# A helical minibinder on the surface of a hemerythrin family protein

The surface covered by the binder was a helical face of a hemerythrin family protein from Acidobacteriota. Leucines, an isoleucine, a valine, an alanine and a phenylalanine formed a nonpolar strip, bordered by acidic and basic side chains.

Target sequence: MSRQWKPSFCSQDPQVDEDHRALFKLLDQLATHRRESDLEDLNGLLDQLLEYTFAHFSREENAMRIAGYPKLARHSEQHEAMRKALIESLRTVARGQVALPTFIQHLKDSFTYHFETDDMTFVTWEKARQAPEKKSDMPIQAGRSPRRGPLPTYSLGPGC

Starting binder, 64 residues: MDVEIRRLLELLREVKEVLREILGYLRASSSEAARARDRFFVNIALKIIRIFERDIRERIRRAQ

The binder had two helices. Its second helix laid F40, F41, I44, I48, I51 and F52 along the strip, while its first made salt bridges from R7, E17 and E21 to the target's E80, R91 and R95, respectively. Each mutant was built on the best design so far, called the current lead. All structures and effects on binding were a prediction model's presumably sensible estimates, and none was measured.

## 1. R7A+F40R

Predicted binding was reduced by R7A+F40R. On the first helix, R7 had paired with the target's E80, and on the second, F40 had nestled among the target's L39, L42, N43 and L100. The mutant could not be placed reliably. Losing a salt bridge and putting a charge among leucines were both plausible costs, and the starting design remained the lead.

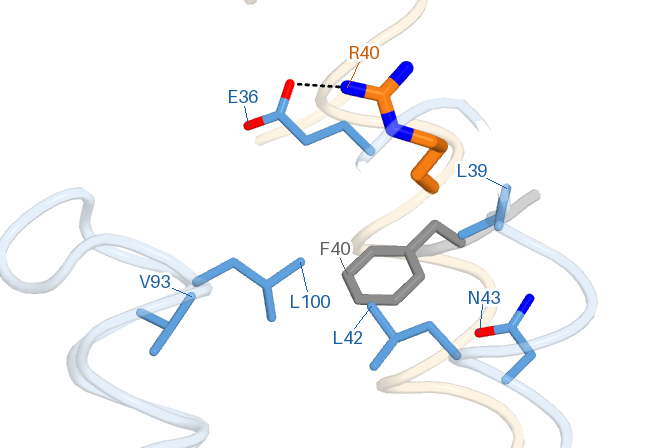
F40R is shown with the old side chain in gray, the new one in orange and target residues, including L39, L42, N43 and L100, in blue. These views use one predicted model apiece and draw its polar contacts as dashes; only those that persist from model to model count as bonds in the text.

## 2. E21Y+F40V

The E21Y+F40V mutant ranked lower and was dropped. Its position on the target was uncertain. Tyrosine could not reproduce the salt bridge from E21 to the target's R95, and valine was probably too short to reach all the leucines that F40 had touched. Either replacement could have been responsible.

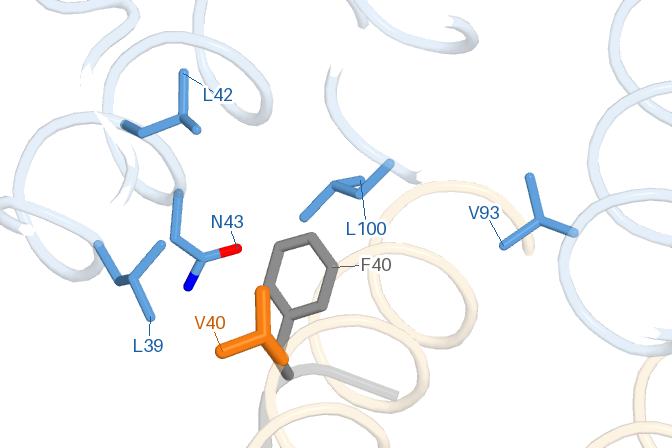
F40V is shown beside the target's L39, L42, N43, V93 and L100.

## 3. E14P+F40M+I51R

Together, E14P+F40M+I51R were predicted to be harmful, and the lead stood. No dependable arrangement of the complex emerged. Proline removed an acid lying near the target's E88, but tends to disrupt a helix. Methionine gave up the ring of F40, and arginine brought charge to where I51 had met the target's L50, F54, R83, L86 and I87, a mostly nonpolar setting.

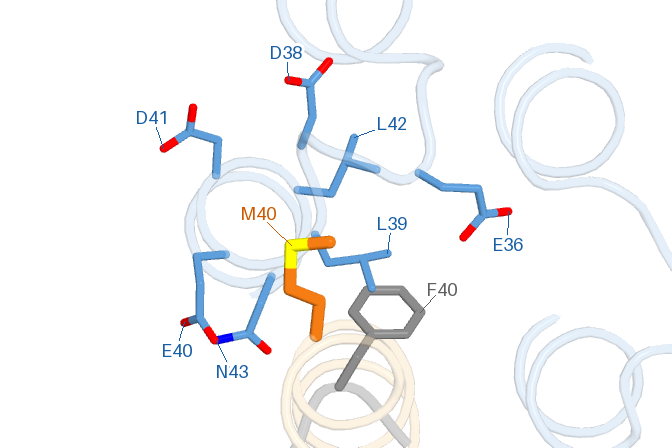
F40M, laid onto the earlier design's pose, is shown near the target's L39, E40, L42 and N43.

## 4. I48Y

Computed binding went down with I48Y, which was discarded. In the middle of the second helix, I48 had rested against the target's L90 and R91. The model found no convincing placement for the mutant, suggesting that a bulky ring with a polar tip fitted this central position poorly.

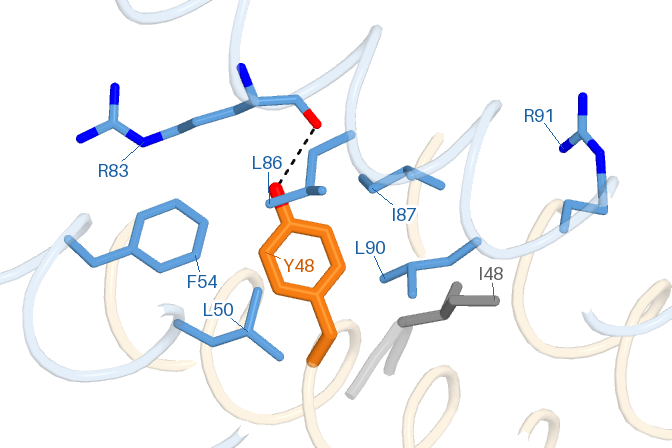
I48Y is shown among target residues including L50, L86, I87, L90 and R91.

## 5. F41V

F41V improved predicted binding and gave a new lead. The phenylalanine, on the second helix, had touched the target's V93 and A94, and valine kept both while also reaching L90.

The whole binder shifted. Its R7 and L11 settled against the target's E80 and R83, although its E4 approached the like-charged E61. Meanwhile F40 left the target's L39, and K47 lost its hydrogen bond to the target's N43. The smaller side chain may have allowed the helices to seat more favorably.

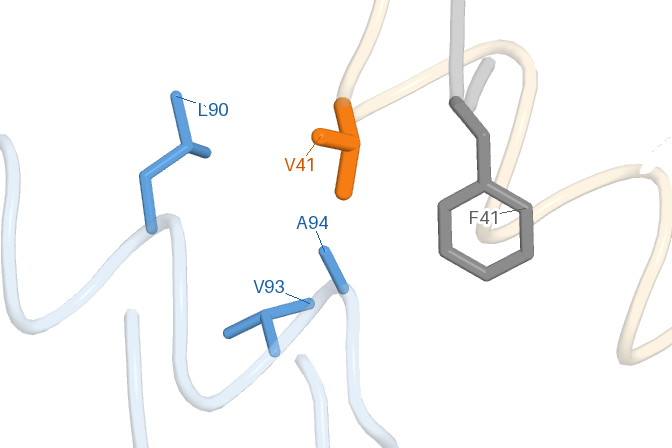
F41V is shown against the target's L90, V93 and A94.

## 6. E21W+F40Y+N43T

The E21W+F40Y+N43T mutant ranked far lower and was not kept. In the lead, E21 had bridged the target's R91 and R95, F40 had occupied a largely nonpolar patch around L42, L46 and L100, and the binder's N43 had only grazed the target's N43. With no trustworthy structure for the mutant, lost charge pairing and an awkward hydroxyl remained possible explanations.

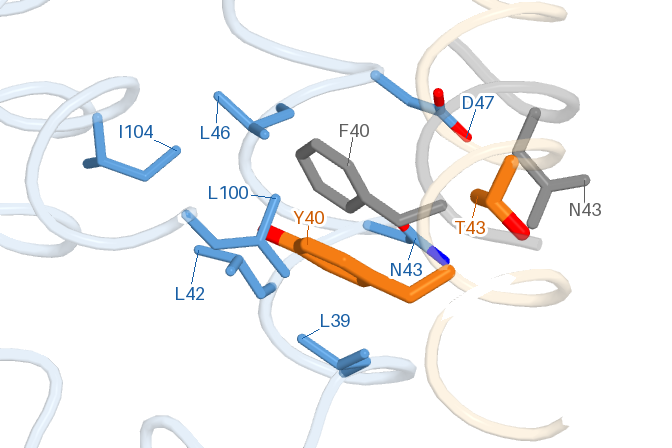
F40Y+N43T, laid onto the earlier design's pose, is shown near the target's L42, N43, L46 and L100.

## 7. E14M+S31G+I51L

E14M+S31G+I51L was predicted to strengthen binding greatly, and all three replacements were carried forward. On the first helix, E14 had made only glancing contact with the target's I87 and R91, whereas methionine lay against K84 and I87. On the second, leucine kept the contacts of I51 with the target's L50 and F54 and added E51. Loop position 31 had no lasting contact before or after.

The binder's V18 also gained contact with the target's L90. Broader nonpolar coverage was a likely reason for the gain, but no single replacement could be credited.

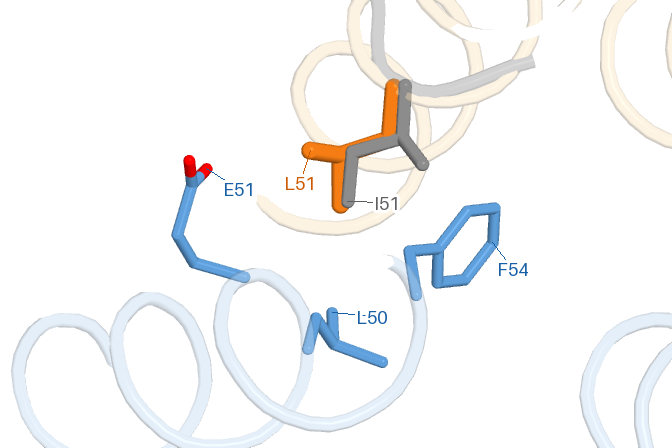
I51L is shown with the target's L50, E51 and F54.

## 8. L8R+I22L+R54M

With L8R+I22L+R54M, computed binding went down sharply, leaving the lead in place. L8, on the first helix, had scarcely reached the target's R83. Arginine there paired with the target's E80 but also brought its charge close to R83. Position 22 touched the target's A94 with either side chain. On the second helix, methionine gave up the salt bridge from R54 to the target's E51 and found no steady partner. Repulsion and the lost bridge may have outweighed the new pairing.

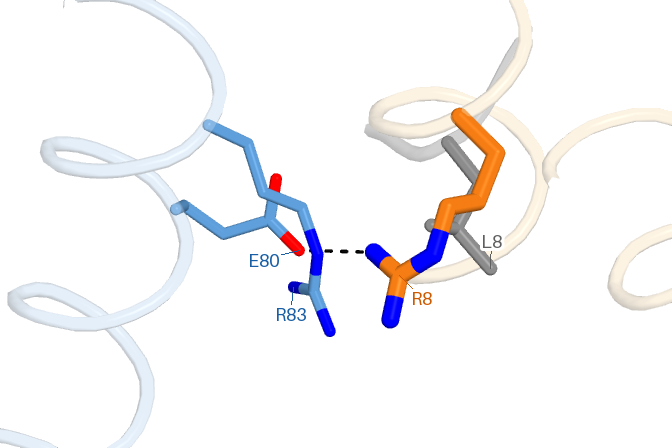
L8R is shown beside the target's E80 and R83.

## 9. R7Q+Y25F+N43I

Predicted binding was reduced in R7Q+Y25F+N43I, which was set aside. Glutamine lost the salt bridge from R7 to the target's E80 and hardly reached that residue. Phenylalanine preserved the contacts of Y25 with the target's A94 and R95, while isoleucine traded a hydrogen bond to the target's N43 for simple packing. The lost polar interactions were the likeliest cost.

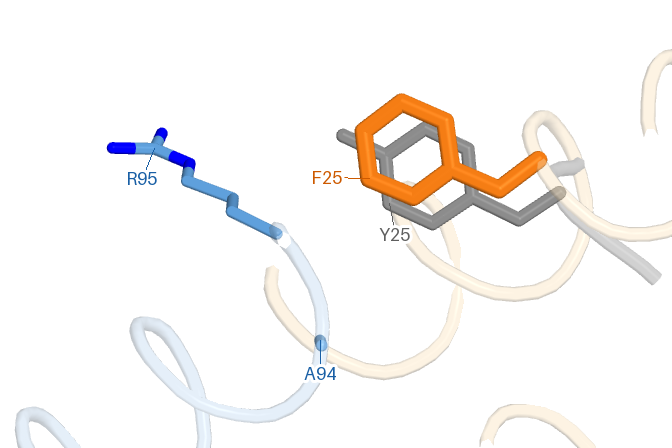
Y25F is shown against the target's A94 and R95.

## 10. I44S

The single replacement I44S was predicted to be very harmful and was rejected. From the second helix, I44 had spanned the target's L46 and L90, and with serine the binder had no well-defined placement. A small polar side chain presumably could not cover these leucines at the center of the strip.

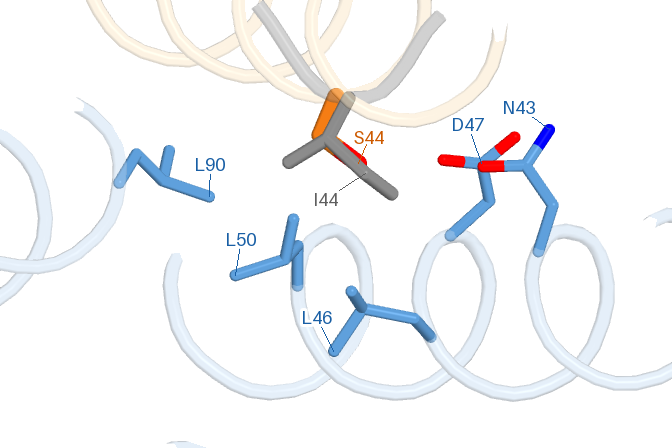
I44S is shown near the target's N43, L46, D47, L50 and L90.

## 11. F40Y

On its own, F40Y ranked far lower than the current lead. Tyrosine retained contact with the target's L42, N43, L46 and L100 and made a hydrogen bond to the backbone of L42, but lost L39. Elsewhere, the binder's R59 came near the target's like-charged R83. The new bond apparently did not repay the cost of fitting a hydroxyl among leucines, and F40 stayed.

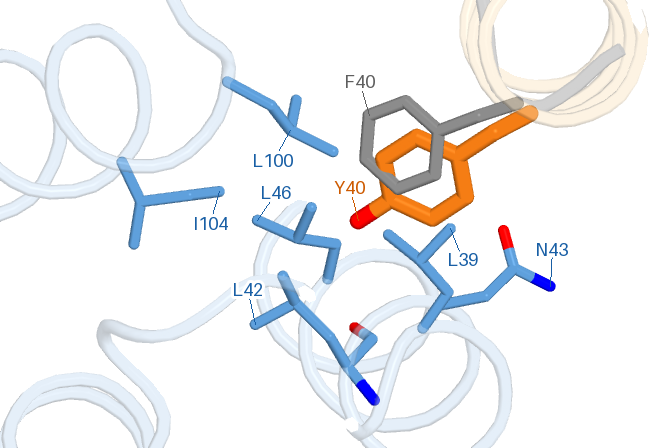
F40Y is shown among target residues including L39, L42, L46 and L100.

## 12. V15I

V15I was predicted to be helpful and joined the lead. Both side chains reached from the first helix to the target's I87, and the extra carbon may have filled the space more snugly. The benefit could also have been indirect, since L11 gained contact with the target's E80 and the backbone of F40 formed a hydrogen bond to the target's N43.

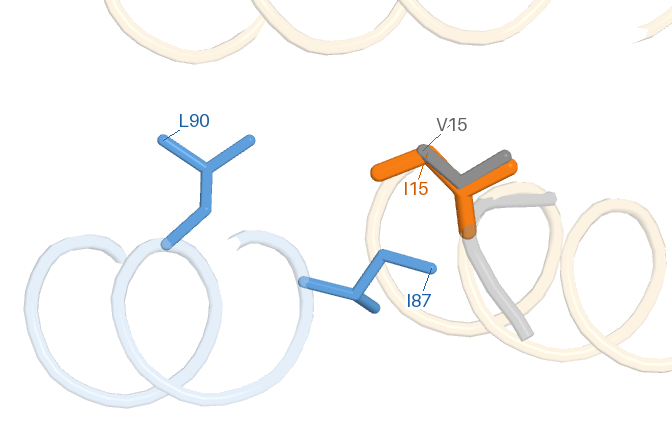
V15I is shown beside the target's I87 and L90.

## 13. A36I

A36I was predicted to weaken binding and was not retained. Early in the second helix, alanine had just brushed the target's L39, and isoleucine made fuller contact. However, the binder's L11 and V18 parted from the target's E80 and L90, and R37 lost its hydrogen bond to the backbone of the target's V93. Added bulk at this edge seemed to disturb the fit elsewhere.

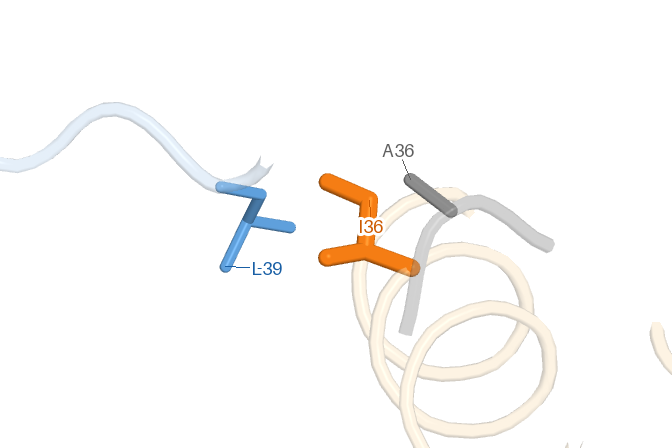
A36I is shown next to the target's L39.

## 14. F40Y+L51S+R54A

F40Y+L51S+R54A greatly reduced predicted binding, so the lead was unchanged. Of the target residues around F40, tyrosine kept only L39. Serine merely skimmed the target's D47 and L50, where leucine had covered L50, E51 and F54, and alanine lost the salt bridge to E51. The second helix had probably loosened at both ends of its binding face.

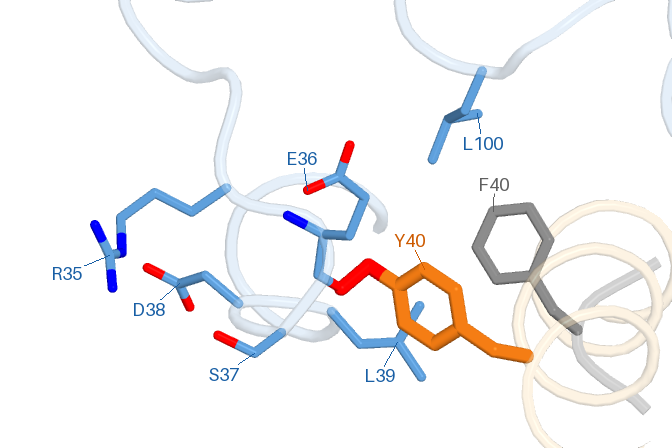
F40Y, with the old binder laid onto the new pose, is shown near the target's E36, D38, L39 and L100.

## 15. I15W+L51Y

Computed binding went down steeply for I15W+L51Y, and neither replacement was kept. Tryptophan added the target's F54 and R83 to the existing contact with I87. Tyrosine retained the partners of L51 and added a hydrogen bond to the target's E51. Yet the binder's L11, V18 and E21 lost their packing against the target's I87, L90 and R95, respectively, as though the large rings had propped the first helix away.

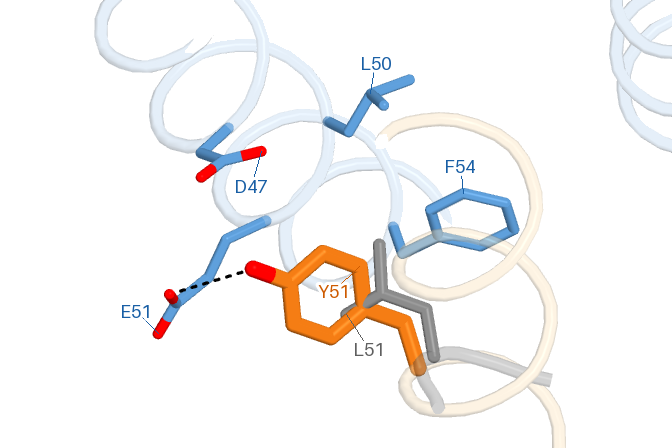
L51Y is shown with the target's D47, L50, E51 and F54.

## 16. R37F+F52L

The R37F+F52L mutant ranked higher and became the lead. Both positions lay on the second helix. Phenylalanine exchanged the hydrogen bond from R37 to the backbone of the target's V93 for nonpolar contact with that residue. Leucine touched only the target's F54, whereas F52 had also reached R83 and I87.

Elsewhere, E4 gained a hydrogen bond to the target's S76, and K47 a salt bridge to its D47. A better overall fit was plausible, though the contacts did not reveal which replacement helped.

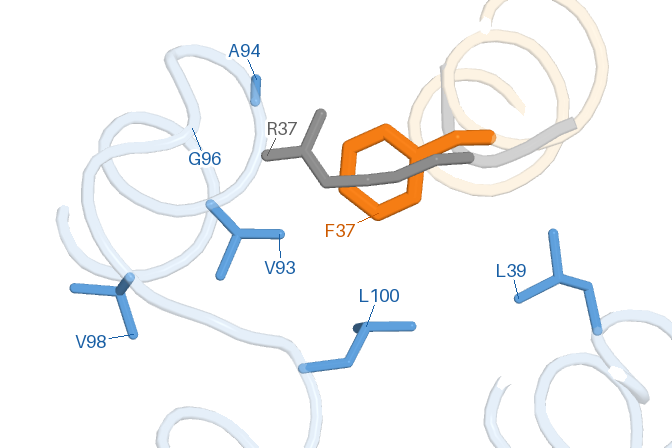
R37F is shown near target residues including L39, V93, A94 and L100.

## What the target wanted from a binder

The best design carried E14M+V15I+S31G+R37F+F41V+I51L+F52L. It ranked far higher than the start, and its interface was predicted with confidence.

Final binder: MDVEIRRLLELLRMIKEVLREILGYLRASSGEAARAFDRFVVNIALKIIRLLERDIRERIRRAQ

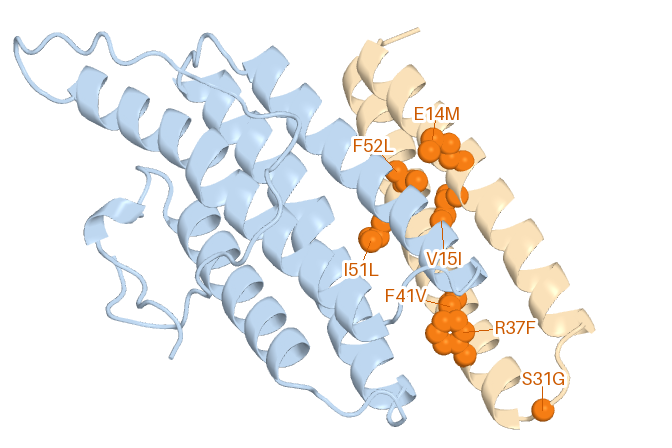
The final complex is shown with the target in pale blue, the binder in pale orange and the side chains that differ from the start as orange spheres.

The predictions favored a closely fitted nonpolar face on the second helix. This meant phenylalanine at binder position 40 among the target's L39, L42, L46 and L100, a compact valine at 41 against L90 and A94, and isoleucines at 44 and 48 over the central leucines. Leucines at 51 and 52 beside the target's F54, and phenylalanine at 37 against its V93, were favored as parts of combinations. The first helix extended this face, with L11, M14 and I15 gathered around the target's I87.

At the rim, the favored designs kept complementary charges: R7 near the target's E77 and E80, E21 by its R91 and R95, and K47 and R54 by its D47 and E51. Mutants that removed such pairings ranked lower, although each carried other replacements too.

The predictions argued against a hydroxyl on the ring at binder position 40, a small polar residue at 44, and extra bulk at 36, at 48, or at 15 and 51 together. A new local contact often came with weaker predicted binding when packing was lost elsewhere along the helices.